# Reading a minibinder interface on a Janthinobacterium chemotaxis protein

The target, a Janthinobacterium chemotaxis protein or one domain of it: MDGSVGRSSSSSSSERREAALSSAMRVEQLADSLSQAAVTLHGAVMRAIRKRASQGADGISHSQAQAVFALEVALRQQANQLYADAAGHTVAGLETAQRQLSGLLDTVRLRIARNDDVRHWISLATSLLHLGSAVLAGNPERILSTLGKVRERLQEMAPE

The starting minibinder, 63 residues long: LKKLKEYLETLKAAEEQAKKDYEEYKKAFSGKEAEEFWENFVGSLVEQIKDVAAVIAEKEAAL

This is the structural model for those sequences.
Amino acid sequence: MDGSVGRSSSSSSSERREAALSSAMRVEQLADSLSQAAVTLHGAVMRAIRKRASQGADGISHSQAQAVFALEVALRQQANQLYADAAGHTVAGLETAQRQLSGLLDTVRLRIARNDDVRHWISLATSLLHLGSAVLAGNPERILSTLGKVRERLQEMAPE
Amino acid sequence: LKKLKEYLETLKAAEEQAKKDYEEYKKAFSGKEAEEFWENFVGSLVEQIKDVAAVIAEKEAAL
């Protein structure tokens, strides 16, 4: 009865300020992760282009390369927006997104480095764009859903 | 502000790398296809550099 009134509302103000500052840092860390993924995709596409040039085989097409570059540009643009106003893009669920993507960064780099299927690169980049869009829109349900899709794309690229 | 400046430097490095990538692109594709890469990708990157630099200038002016 009286004990249910004991919610610590006064400490909530200090915790909300610290959470807001921590959330802005997490937005910047997510932007870091998106930017690093863009760099990794760029390296993968250029590796495929160099193979095409040296082997003269049916490798990556111009259309496929342009599609990956366009996704890379879009990822960098999302990182740009997140860096520009990190405090303005704080949202519930962001800590989960940052932890999961940061924890998977090395895996992303390894899977792209060992995977020569450009369709997998496009699928992964598209799922990362959806995650970035969910963060920019401030939609926590979409953040969780798009994280699941990123993990699925990485599992599709995994060696068993 | 510090992260934004660091990010700008990564964009500038990407632009410099793209100039080298253009030569590699010409080895794999036609000159017309390489020009499309230059106009689309490098052009977009230059615009992003300008946008980020403008944001940094606005934030520095507000200090």

The site is mostly helical. Target residues Ile49, Arg52 and His62 lie toward one end, His42 and Phe69 in the middle, and Arg76, Asn80 and Tyr83 toward the other. The binder lays two helices along it. All structures and binding outcomes here are computed rather than measured. Each variant is built on, and compared with, the incumbent, the best design so far.

## 1. Aspartate 21 to methionine

What happens when a charged residue in the binder's first helix turns hydrophobic? The substitution is predicted to weaken binding. Methionine still touches target Met46 and reaches Ile49, but gives up aspartate's hydrogen bond to His42, apparently a poor trade. The starting design remains the incumbent.

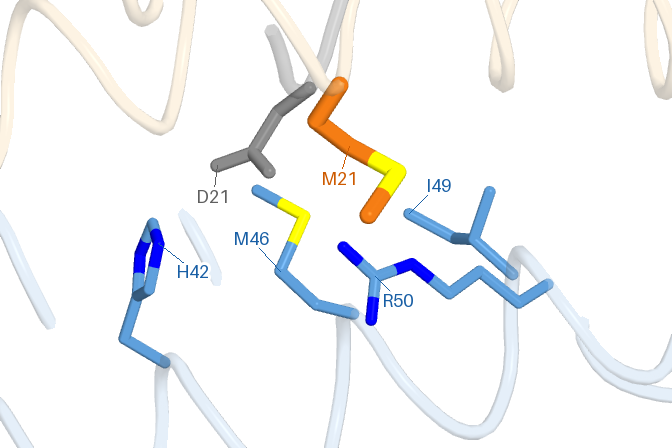
Aspartate 21 (gray) to methionine (orange), with target His42, Met46, Ile49 and Arg50 in blue. Each close-up shows one of several predicted models, with close polar atoms joined by dashes; the text follows the consensus of the predictions, so the two can differ.

## 2. Tyrosine 7 to arginine

How does an arginine fare on the first helix, near the target's Arg76? It is predicted to strengthen binding, and this variant becomes the incumbent. Like tyrosine, it bonds to the Arg76 backbone and rests against Tyr83, but it adds hydrogen bonds to target Ser35 and Asn80. Binder Gln48 also gains contacts with Arg76, Gln77 and Asn80. This polar network seems to outweigh the repulsion between like charges.

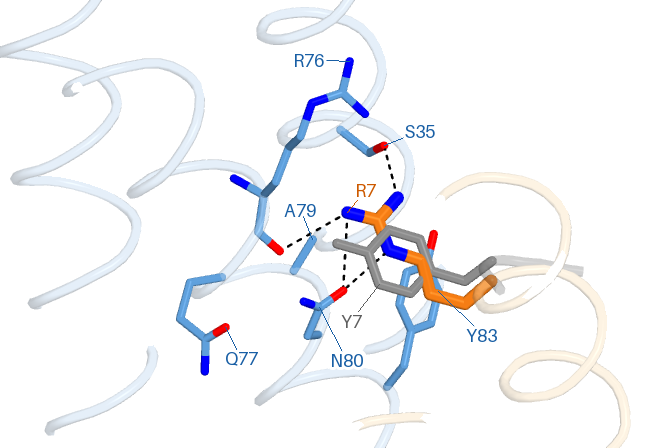
Tyrosine 7 to arginine, with target Ser35, Arg76, Asn80 and Tyr83.

## 3. Aspartate 21 to tyrosine

Does an aromatic ring suit position 21? Predicted binding weakens sharply. Tyrosine touches target His42 and Met46 without aspartate's hydrogen bond, while binder Glu24 and Ala28 lose touch with Arg50 and Ala53, respectively. The bulky ring may disturb how this helix sits.

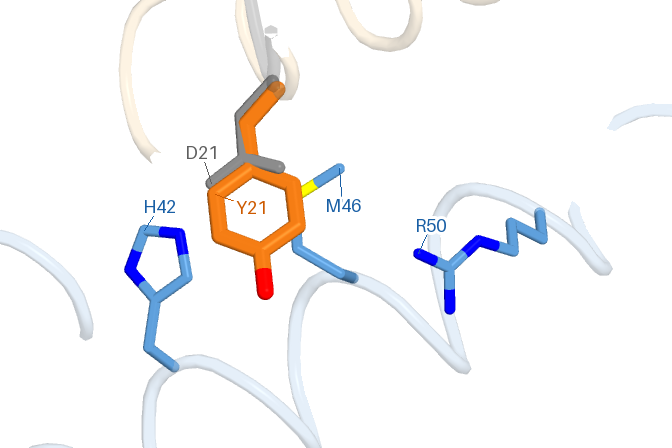
Aspartate 21 to tyrosine, beside target His42, Met46 and Arg50.

## 4. Phenylalanine 29 to aspartate

What if the binder's connecting loop carries a negative charge here? The change is predicted to weaken binding. Phe29 nestles among target Ile49, Arg52, Ile60, Ser61 and His62. Aspartate offers only a salt bridge to Arg52, and binder Ala28 loses its hold on Arg52 and Ala53. The charge pair probably cannot repay so much lost packing.

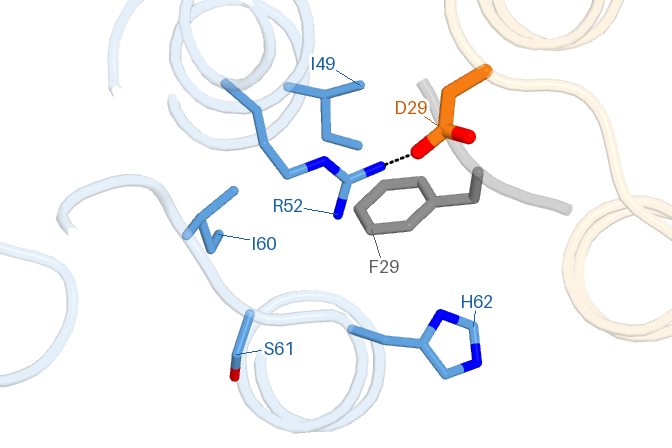
Phenylalanine 29 to aspartate, among target Ile49, Arg52, Ile60, Ser61 and His62.

## 5. Phenylalanine 37 to histidine

What does a more polar ring do on the second helix? Predicted binding is essentially unchanged. Histidine preserves the contact with target Phe69 and adds a hydrogen bond to Gln66, whose benefit may be offset by the cost of shedding water. The incumbent keeps Phe37.

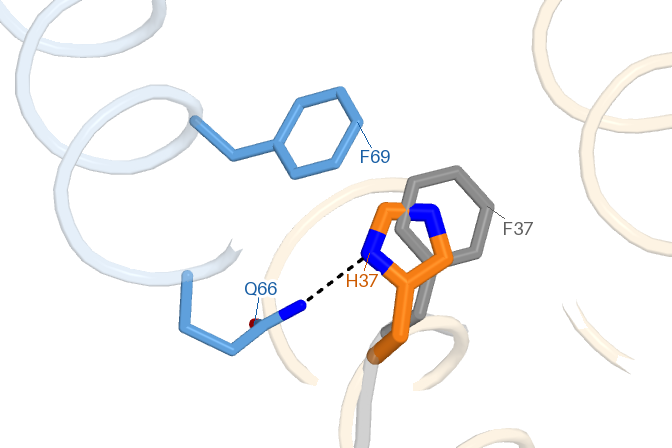
Phenylalanine 37 to histidine, with target Gln66 and Phe69.

## 6. Phenylalanine 29 to alanine

How does the loop manage with a methyl group in place of its ring? This variant is predicted to weaken binding greatly. Alanine makes no lasting contact with the target, binder Tyr25 lets go of His62, and binder Glu24 loses Met46. Phe29 appears to steady its neighbours as well as fill space.

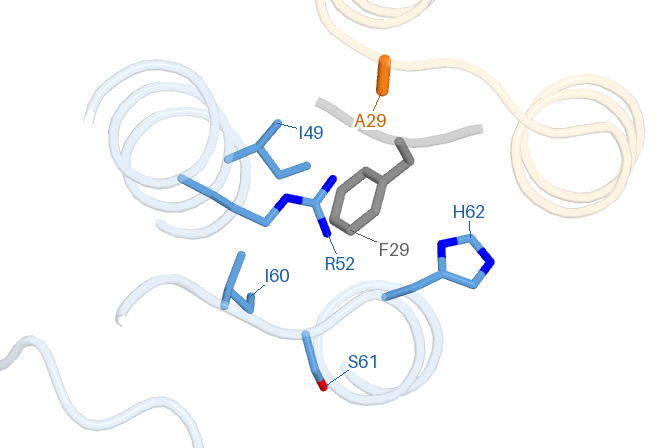
Phenylalanine 29 to alanine, with target Ile49, Arg52 and His62.

## 7. Arginine 7 to serine

Can a short polar side chain serve at position 7? Predicted binding holds about level. Serine keeps the hydrogen bond to target Asn80 and the contact with Tyr83, but loses the bonds to Ser35 and the Arg76 backbone. Relief from charge repulsion, and binder Leu11 settling against Arg76, may compensate. Arg7 stays.

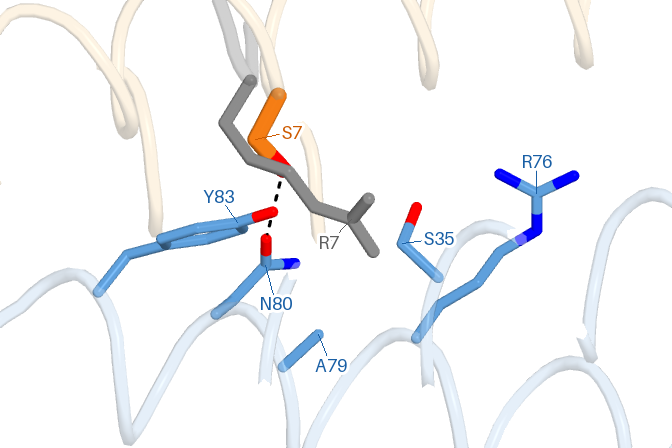
Arginine 7 to serine, near target Ser35, Arg76, Asn80 and Tyr83.

## 8. Phenylalanine 29 to valine

Is a branched hydrophobic residue a match for the loop's ring? Binding is predicted to weaken markedly. Valine reaches only target His62, binder Ala28 loses Arg52, and binder Tyr25 loses Phe69. Valine is presumably too short to span this patch.

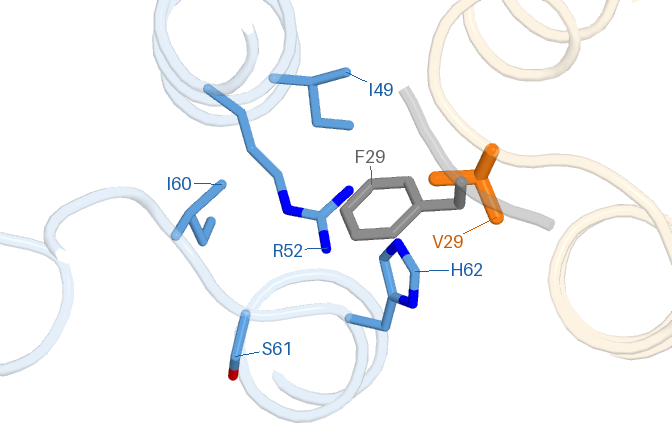
Phenylalanine 29 to valine, with target Ile49, Arg52 and His62.

## 9. Alanine 28 to valine

What comes of a little more bulk at the end of the first helix? Predicted binding hardly moves, so Ala28 stays. Valine gains target Ile49 and still touches Arg52, but the Ala53 contact and the backbone hydrogen bond to Arg52 disappear. The exchange looks roughly even.

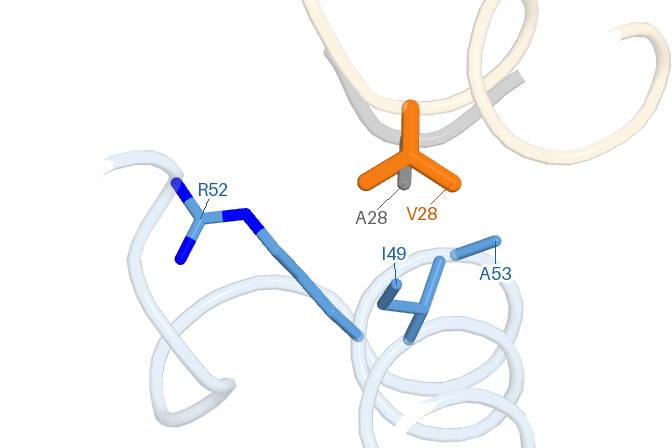
Alanine 28 to valine, beside target Ile49, Arg52 and Ala53.

## 10. Tyrosine 25 to glutamine

Can a flexible amide replace this first-helix aromatic? The substitution is predicted to weaken binding. Tyrosine lies against target Ile49, His62 and Phe69 and hydrogen-bonds to His62, whereas glutamine retains only Ile49. Binder Glu36 also loses its bond to His62, suggesting that the tyrosine helps organize this region.

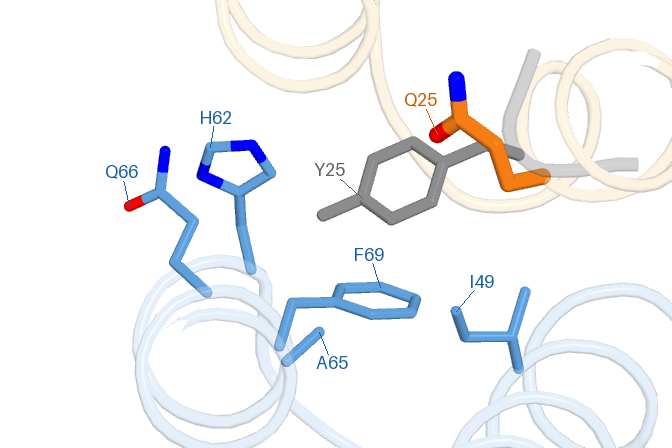
Tyrosine 25 to glutamine, with target Ile49, His62 and Phe69.

## 11. Aspartate 21 to methionine, with Arg7 present

Does methionine behave differently in the current incumbent? It is again predicted to weaken binding. It now touches target His42, Val45, Met46, Ile49 and Phe69, yet lacks aspartate's hydrogen bond to His42. Every replacement tried here loses that bond, which suggests it is worth more than broader packing.

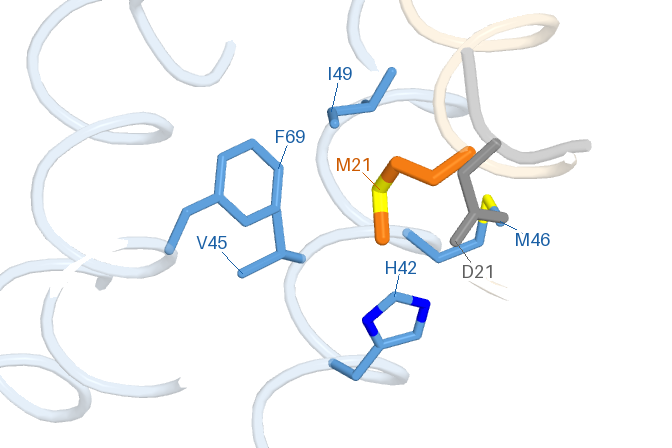
Aspartate 21 to methionine, among target His42, Val45, Met46, Ile49 and Phe69.

## 12. Leucine 11 to phenylalanine

What about a larger hydrophobic side chain at position 11 of the first helix? Predicted binding weakens. Leucine only grazes target Asn80, while phenylalanine presses against both Arg76 and Asn80. The added contacts do not explain the loss, though a ring may suit these polar neighbours poorly.

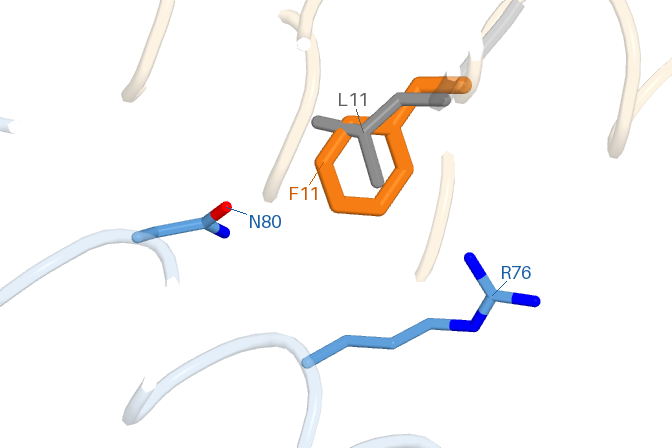
Leucine 11 to phenylalanine, with target Arg76 and Asn80.

## 13. Arginine 7 to tryptophan

How does the largest aromatic do at position 7? Tryptophan is predicted to weaken binding. It covers the patch broadly and bonds to target Asn80, but lacks arginine's hydrogen bonds to Ser35 and the Arg76 backbone. Binder Gln48 also loses its bond to Asn80. Serine loses those same bonds without penalty, so tryptophan's bulk may be the difference.

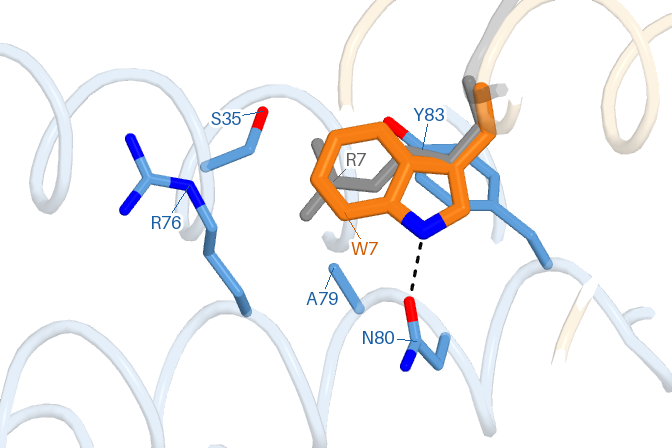
Arginine 7 to tryptophan, with target Ser35, Arg76, Ala79, Asn80 and Tyr83.

## 14. Alanine 14 to glutamate

What does an acid midway along the first helix bring? It leaves predicted binding much the same, and Ala14 stays. Alanine just brushes target Arg76, while glutamate forms a salt bridge with it. Binder Glu24 meanwhile loses Met46. That loss, or the cost of desolvating the charges, may cancel the gain.

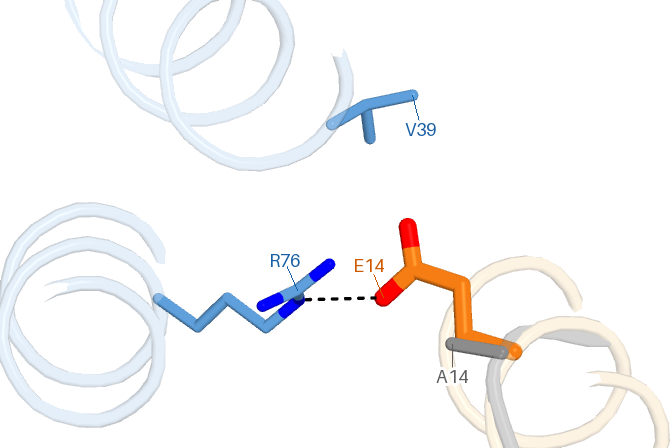
Alanine 14 to glutamate, near target Val39 and Arg76.

## 15. Alanine 28 to phenylalanine

Is there room for a whole ring at position 28? The variant is predicted to bind about as well as the incumbent, which stands. Phenylalanine adds target Ile49 and Arg50 to the existing Arg52 and Ala53 contacts. As with valine, the backbone hydrogen bond to Arg52 goes, perhaps balancing the new packing.

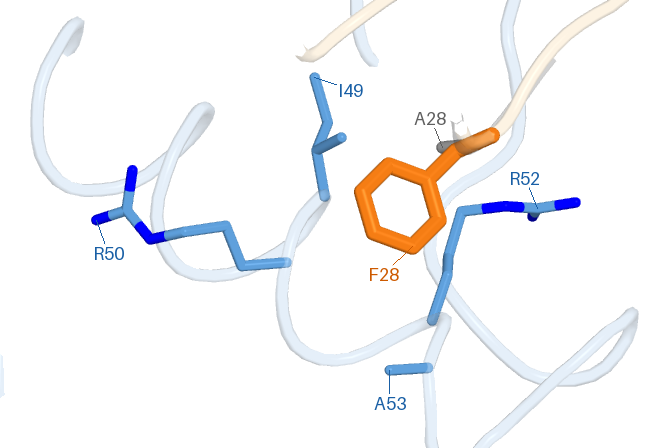
Alanine 28 to phenylalanine, with target Ile49, Arg50, Arg52 and Ala53.

## 16. Phenylalanine 29 to leucine

Can leucine do the job of the loop's phenylalanine? It is predicted to weaken binding, though less severely than alanine or valine. It keeps target Ile49, Arg52 and His62 but misses Ile60 and Ser61, and binder Tyr25 loses His62. The reach and flat shape of the ring seem to matter.

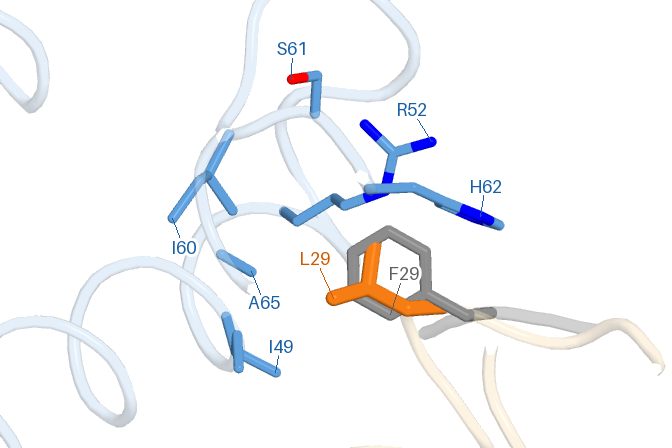
Phenylalanine 29 to leucine, among target Ile49, Arg52, Ile60, Ser61 and His62.

## 17. Leucine 1 to methionine

What follows from exchanging hydrophobic residues at the binder's amino terminus? The substitution is predicted to strengthen binding greatly, and this variant becomes the incumbent. Neither residue maintains contact with the target, so the contacts do not explain the result.

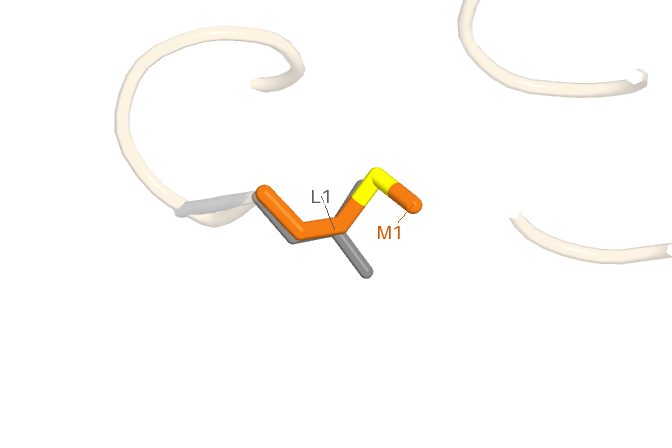
Leucine 1 to methionine, with no target residue near enough to be drawn.

## What this target wants from a binder

The best design combines tyrosine 7 to arginine with leucine 1 to methionine: MKKLKERLETLKAAEEQAKKDYEEYKKAFSGKEAEEFWENFVGSLVEQIKDVAAVIAEKEAAL

It is predicted to bind far more strongly than the starting design, and its interface is modelled with confidence.

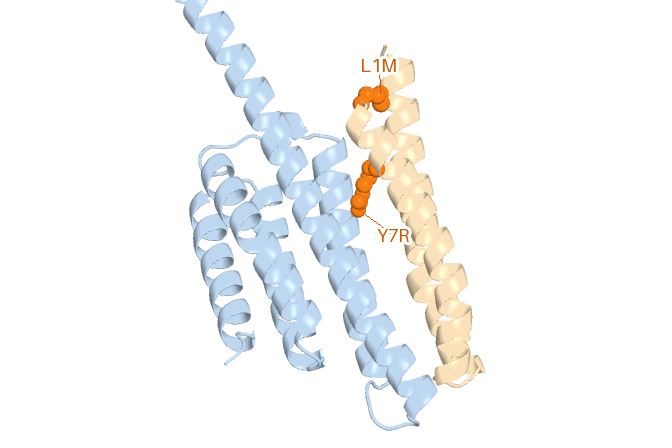
The final complex, with the target pale blue, the binder pale orange, and the substituted Met1 and Arg7 side chains as orange spheres.

The predictions favor aromatic rings at binder positions 25 and 29, against the target surface around Ile49 and His62, and an aspartate at 21 that bonds to His42. At position 7 they favor a polar, nonaromatic residue that bonds to target Asn80, with arginine and serine about equal. They also favor Met1, for no evident structural reason. Binder Lys3, Phe41 and Gln48 contribute contacts too, but their importance is untested.

Binder positions 14, 28 and 37 tolerate the substitutions tried without predicted gain. The predictions argue against shrinking Phe29 or Tyr25, trading the Asp21 hydrogen bond for bulk, and placing large rings at 7 or 11. On this surface, added contact alone is a poor guide to predicted binding.